Researcher: The target is the probable cyclic pyranopterin monophosphate synthase of Methanocorpusculum labreanum.

Target sequence: MPVFTHLNENNEVHMVDVTPKPDVSREATAKGRIYLRPETLAAIAEGRVLKGNVLATAQVAGTLAVKQTWALIPMCHPLPVGGVTIWFEQTDEYIEAFCRVKTYGKTGIEMEALTGVSLSLLTIWDMVKSAEKDEAGQYPVTRIDGISVIEKIKGTPE

Starting minibinder: GNRRIRITIYIKDNETGEEYPPIPLKFKDMTEEEIEENMDNLLKLLKKLVPSDDVKFRVKINEKDEDLKEMIERVIRKYFGDNVEIEFEFDDDQ

A model of the two together, with the target as the first chain:
């Protein structure tokens, strides 16, 4: 049975048909980073941000976003999310976010991992934005980049 | 001050069987009121993530503090109800 992506011969939007594929364990890991001012990075590391615990909030928001990816990315199927792990590594210039997602199913889960990273980083930005703005209300330092899939793992059929 | 509080929250959804990864929190030189506000915002978000009626919490705190324990319990029950199961552990962090 052929697998079609996006459009058929009649130029209609078409969901991918994955019925012929066996269910297998699948895992994807994505990463990205947010650049912040040194004072902001120190406040996050020390737990001094009054609006809330930045990394904990980002972890929870990102996990929620992974579970809602099907509602946000139109061509993604609802997938059974078997596990979401979000973690952070902080440097002197940025915070790097990682999201690993696991499922048992017929399609890859990298879009879910990318969504988790993306929304974790946006949550960090939102929580620290008052500290990141200059006197003109602009963001001279703050940026998100480096969003990518760093690993995909496909298990063997049972 | 140099008071540092570390709290780790573990959640299990008994309806689905899902266990969530630990959620570590750090507070440096914050008043109990400031910590409570932080906890309230986080638990409100956690209820969106785990909307189940049957949830178990395990809360690990780096020092024994009855006022902090009571505040955390109050915030959890605010969003997850009076029947939620909550276990507290008090550790000495190295």

Modeller: All structures and outcomes here are computed predictions, not laboratory measurements.

Researcher: The binder's Asn38 hydrogen-bonds to the backbone of target Leu50, Gly52 and Asn53. What does Asn38 to Gln do?

Modeller: Predicted binding is about the same, so the starting design remains the incumbent. Gln38 bonds to the backbone of target Val49, Leu50 and Asn53, and to Asn53's side chain, probably exchanging one polar network for a comparable one.

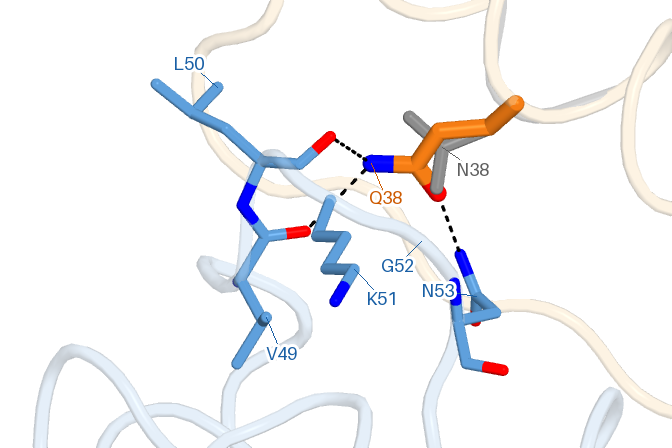
Asn38 to Gln beside target Val49 through Asn53, with the old side chain gray, the new orange and target residues blue. The close-ups each come from a single predicted structure, whose polar contacts are dashed; the text follows the consensus of the predictions, so the two can differ.

Researcher: And Pro21 to Ala, in a binder loop that grazes target Gln59, Val84 and Thr85?

Modeller: It is a slightly better predicted binder and becomes the incumbent. Alanine grazes the same residues, while binder Leu42 gains contact with target Ala56. Removing proline's ring may let the loop settle.

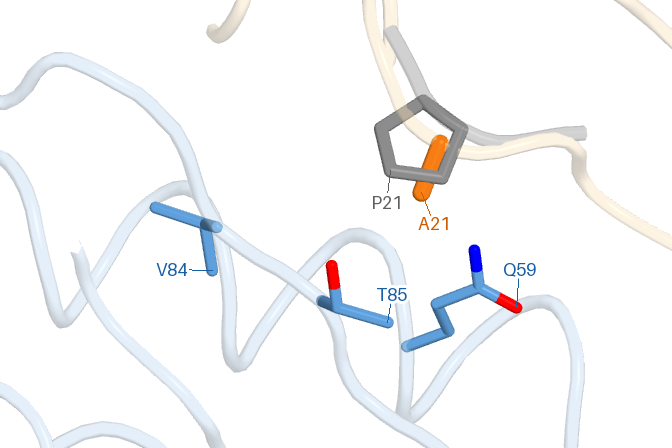
Pro21 to Ala near target Gln59, Val84 and Thr85.

Researcher: Lys48, on the binder's first helix, brushes target Leu64. What about Lys48 to Phe?

Modeller: That underperforms in silico and is dropped. Phenylalanine also only brushes Leu64, so a hydrophobic ring may be left exposed where a charge was comfortable.

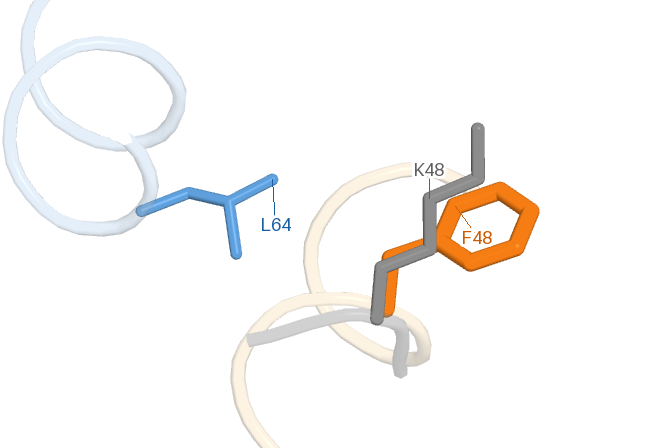
Lys48 to Phe near target Leu64.

Researcher: Next come Leu25 to Met, Lys26 to Asn, Glu34 to Gln and Glu37 to Phe. Leu25 rests on target Asn53 and Ala56, Lys26's backbone bonds to that asparagine, Glu34 meets target Leu50, and Glu37 has no lasting partner.

Modeller: The set ties with the incumbent in silico and is not kept. Those contacts persist, and Phe37 lies against target Lys51, without evident net benefit.

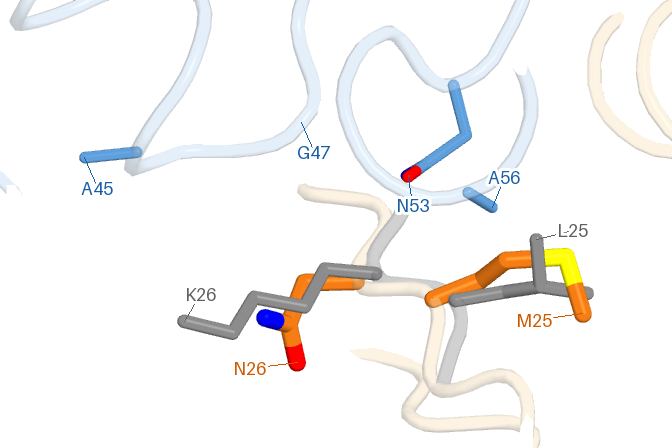
Lys26 to Asn and Leu25 to Met with target Ala45, Gly47, Asn53 and Ala56.

Researcher: Suppose Lys26 to Asn, Glu34 to Gln and Asn38 to Gln, all facing the target loop around Leu50 and Asn53, accompany Ile11 to Val, outside the interface?

Modeller: Predicted binding hardly moves, and the incumbent stays. Gln38 repeats its earlier bonds while Gln34 loosens from target Leu50, so small effects may cancel.

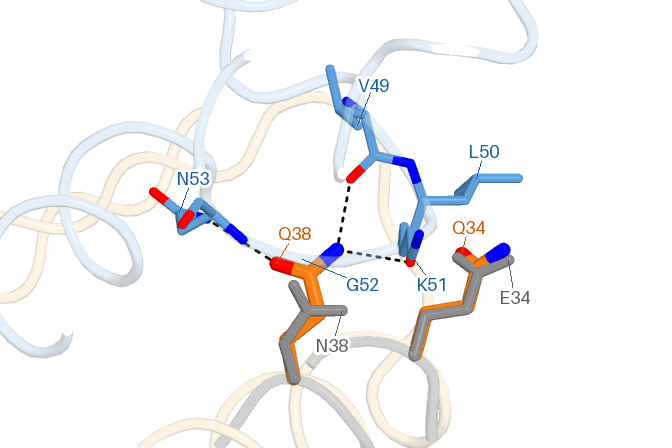
Asn38 to Gln and Glu34 to Gln beside target Val49 through Asn53.

Researcher: What of Glu18 to Gln, Tyr20 to Glu, Pro24 to Asn and Asn41 to Gln? Glu18 forms a salt bridge with target Lys67; the others make only glancing contacts.

Modeller: Expected affinity is similar, so none is retained. Glu20 takes over the salt bridge, which may compensate for losing Glu18. Gln18 bonds to the target backbone at Val81 and Gly82, and Gln41 at Lys51.

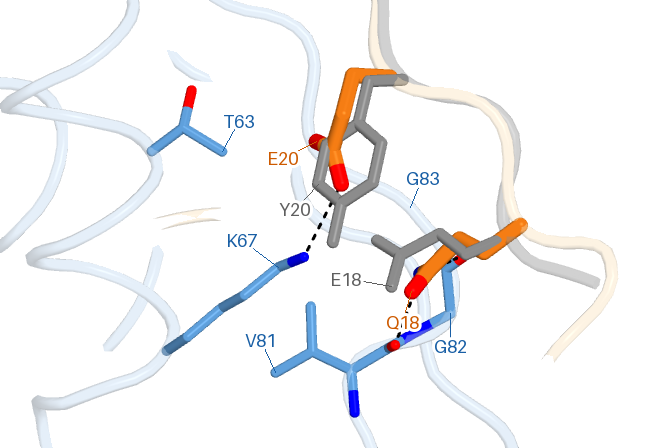
Glu18 to Gln and Tyr20 to Glu with target Thr63, Lys67 and Val81 through Gly83.

Researcher: Phe27, on the binder's third strand, skims target Glu46, Gly47 and Asn53. How does Phe27 to Trp fare?

Modeller: It is an equivalent predicted binder, so phenylalanine stays. The larger ring skims the same residues, suggesting it finds no pocket to fill.

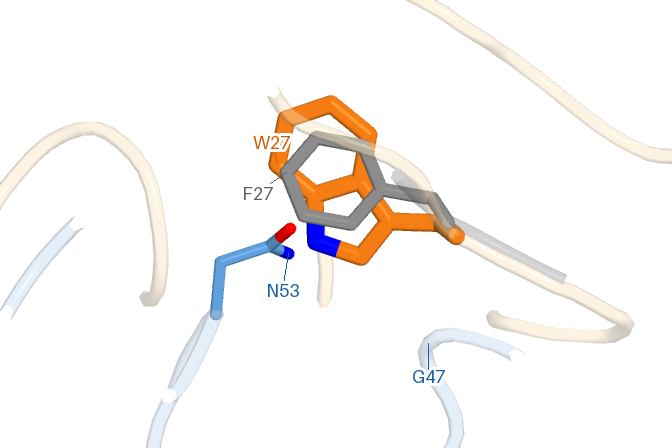
Phe27 to Trp near target Gly47 and Asn53.

Researcher: Binder Leu49 sits against Val60, Thr63, Leu64 and Lys67 on a target helix. What happens with Leu49 to Asn?

Modeller: Predicted binding is far weaker, and the change is discarded. Asparagine bonds to the backbone of target Val60 and Leu64 but packs only against Leu64. Hydrogen bonds apparently cannot replace leucine's coverage of this largely nonpolar patch.

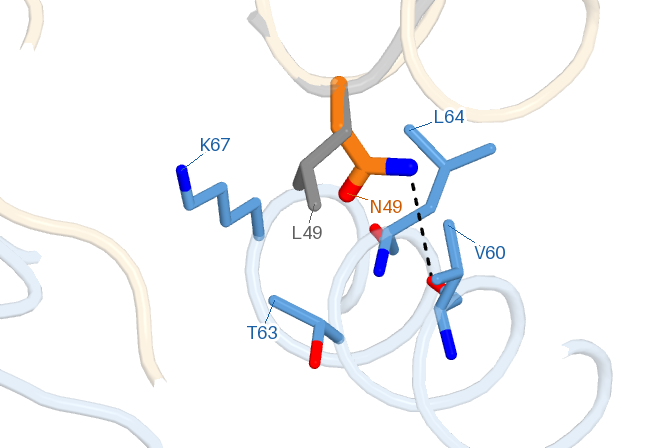
Leu49 to Asn against target Val60, Thr63, Leu64 and Lys67.

Researcher: And Pro24 to Lys, where the binder's third strand lightly touches target Asn53, Ala56 and Gln59?

Modeller: No real difference in affinity is predicted, and proline remains. Lysine only grazes Asn53 and Ala56, and its charge seems to find no partner.

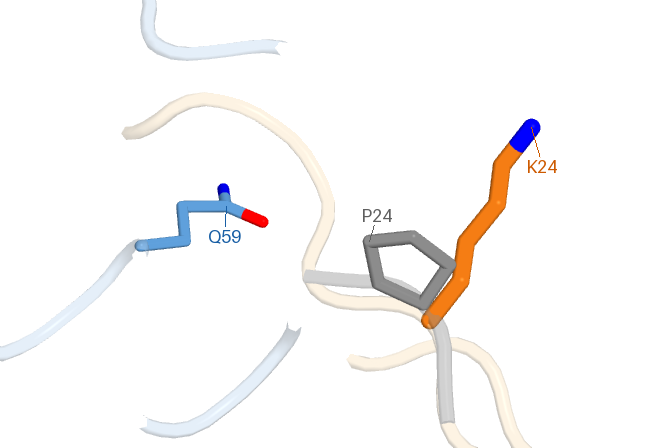
Pro24 to Lys near target Gln59.

Researcher: This step combines Ile9 to Leu, Met30 to Val, Asn38 to Gln and Lys56 to Arg. Met30 leans on target Arg48 and Leu50, Asn38 bonds to that same loop, and the other two lack steady target contacts.

Modeller: The combination outperforms the incumbent in silico and replaces it. Gln38 now bonds to target Gly47 and Asn53, Val30 makes only light contact, and binder Lys28 shifts its backbone bond from target Gly47 to Glu46. Gln38 brought no gain earlier, so the smaller valine may let it sit differently, but no single change can be credited.

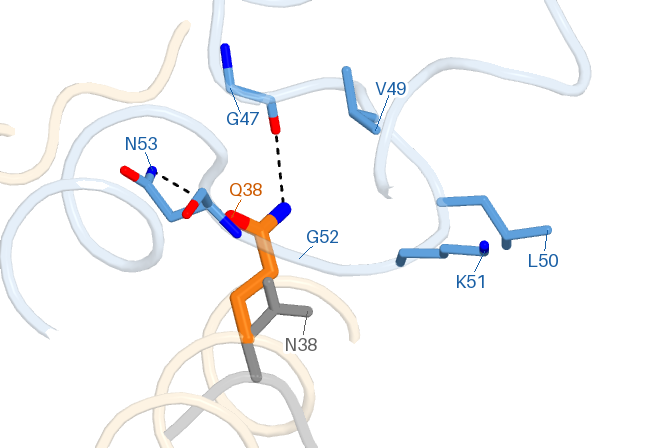
Asn38 to Gln with target Gly47 and Val49 through Asn53.

Researcher: Consider Ile23 to Leu, Phe27 to Asn, Asn41 to Ile and Leu49 to Ile. Ile23 rests on target Ala56 and Gln59, Phe27 skims the target loop, Asn41 bonds to target Lys51's backbone, and Leu49 covers its helical patch.

Modeller: This is a much poorer predicted binder, and it is set aside. Leu23 shifts to target Gln59 and Val60, Asn27 barely reaches the loop, Ile41 loses the hydrogen bond, and Ile49 loses target Lys67. Shape may matter at binder position 49, though any of these changes could contribute.

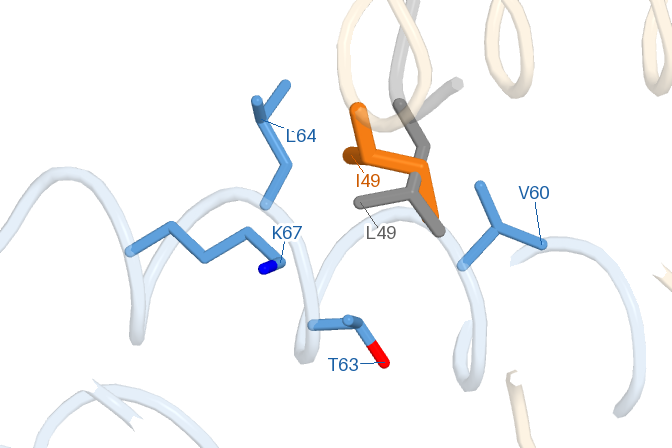
Leu49 to Ile with target Val60, Thr63, Leu64 and Lys67.

Researcher: How about Lys26 to Asn, Glu37 to Phe, Asn41 to Glu and Glu70 to Asn? Lys26 now just brushes target Ala45 through Gly47 and Asn53, Asn41 bonds to target Lys51, and neither glutamate steadily meets the target.

Modeller: Together they are expected to enhance affinity, giving a new incumbent. Phe37 lies against target Lys51, Glu41 only grazes it, and Asn26 stays peripheral. An aromatic ring suits lysine's hydrocarbon stem, but Phe37 made that contact earlier without a net gain, so the contacts do not fully explain this result.

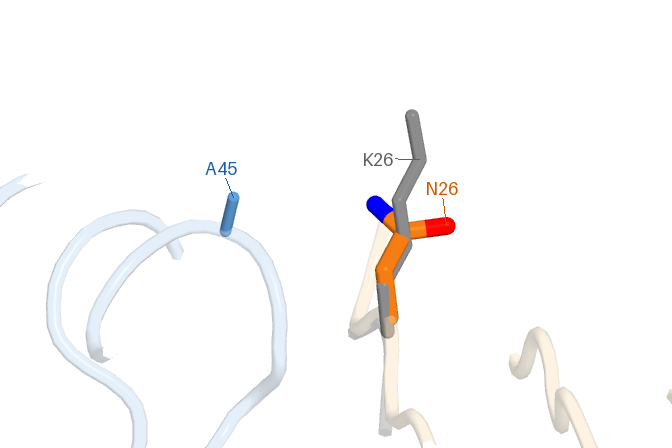
Lys26 to Asn near target Ala45.

Researcher: What does Leu25 to Met do alone, where leucine contacts target Asn53 and Ala56?

Modeller: Predicted binding stays level, and leucine is retained. Methionine keeps both contacts, so either nonpolar chain seems adequate. New backbone bonds from binder Lys28 and Asp29 to target Arg48 bring no apparent advantage.

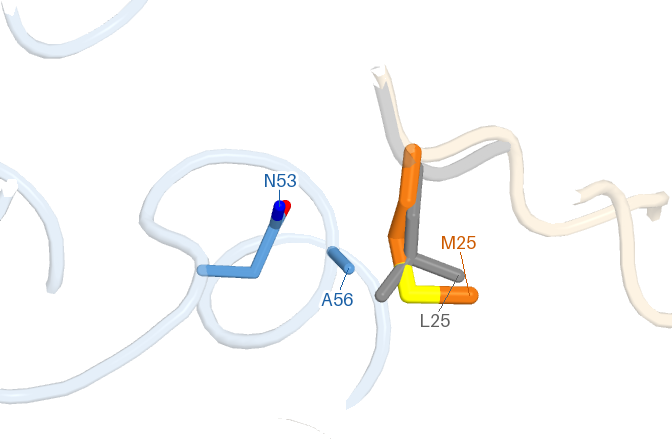
Leu25 to Met against target Asn53 and Ala56.

Researcher: And Ile23 to Val, on the same binder strand, over target Ala56 and Gln59?

Modeller: It matches the incumbent in silico without displacing it. Valine keeps both partners and adds target Val60, so a smaller branched chain appears sufficient.

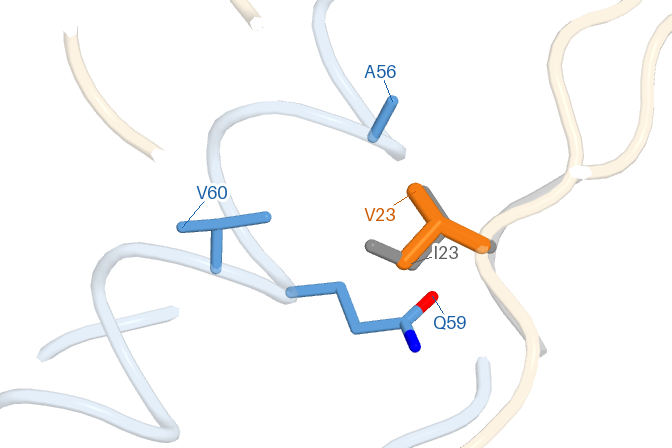
Ile23 to Val against target Ala56, Gln59 and Val60.

Researcher: Take Glu18 to Asp, Ile23 to Tyr, Asn26 to Gln and Leu49 to Tyr. Glu18 pairs with target Lys67, Ile23 and Leu49 lie along the target helix, and Asn26 brushes the loop.

Modeller: These are expected to reduce affinity greatly and are rejected. Asp18 loses the salt bridge, Tyr23 leaves target Ala56 and reaches Leu55, Trp87 and Phe88, and Gln26 bonds to target Gly47 through the backbone. Tyr49 bonds to target Lys67 but gives up Val60. Bulky rings and a shortened acid may all hurt, though their effects cannot be separated.

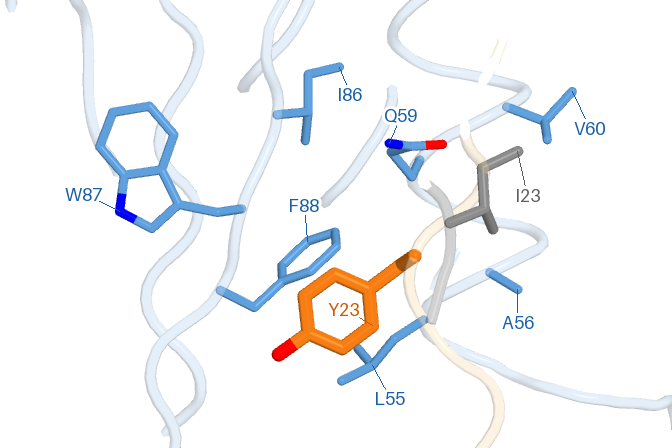
Ile23 to Tyr among target Leu55, Ala56, Gln59, Val60, Trp87 and Phe88.

Researcher: Which design is best overall?

Modeller: The incumbent, a far better predicted binder than the start, with a confidently modelled interface. It carries Ile9 to Leu, Pro21 to Ala, Lys26 to Asn, Met30 to Val, Glu37 to Phe, Asn38 to Gln, Asn41 to Glu, Lys56 to Arg and Glu70 to Asn.

Final sequence: GNRRIRITLYIKDNETGEEYAPIPLNFKDVTEEEIEFQMDELLKLLKKLVPSDDVRFRVKINEKDEDLKNMIERVIRKYFGDNVEIEFEFDDDQ

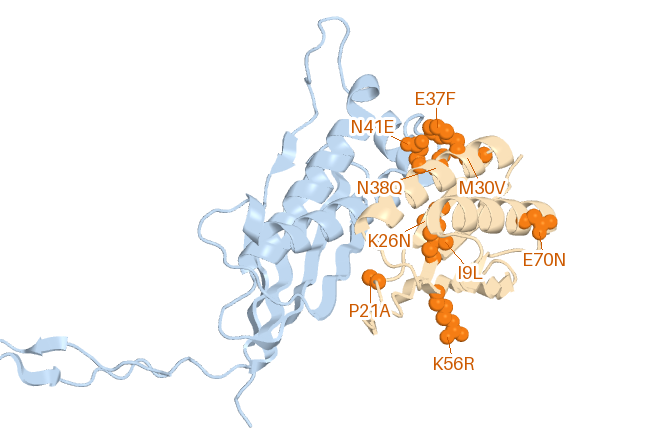
The final complex, with the target pale blue, the binder pale orange and side chains that differ from the start as orange spheres.

Researcher: What does this target want from a binder?

Modeller: The predictions favor aliphatic side chains along the target helix from Ala56 to Lys67, supplied by binder Ile23, Leu25, Leu42, Leu45, Leu46 and Leu49. The evidence is clearest for Leu49, while position 23 tolerates valine and 25 methionine.

Around that core, the favored design pairs binder Glu18 with target Lys67, bonds Gln38 to target Gly47 and Asn53, and lays Phe37 against target Lys51, although Gln38 and Phe37 were adopted only within combinations. Backbone bonds join binder Pro22 to target Gln59 and binder Lys28 to target Glu46, and alanine is slightly preferred to proline at binder position 21.

The predictions argue against a small polar residue at binder position 49, phenylalanine at 48 and, less certainly, isoleucine at 49 or tyrosines at 23 and 49.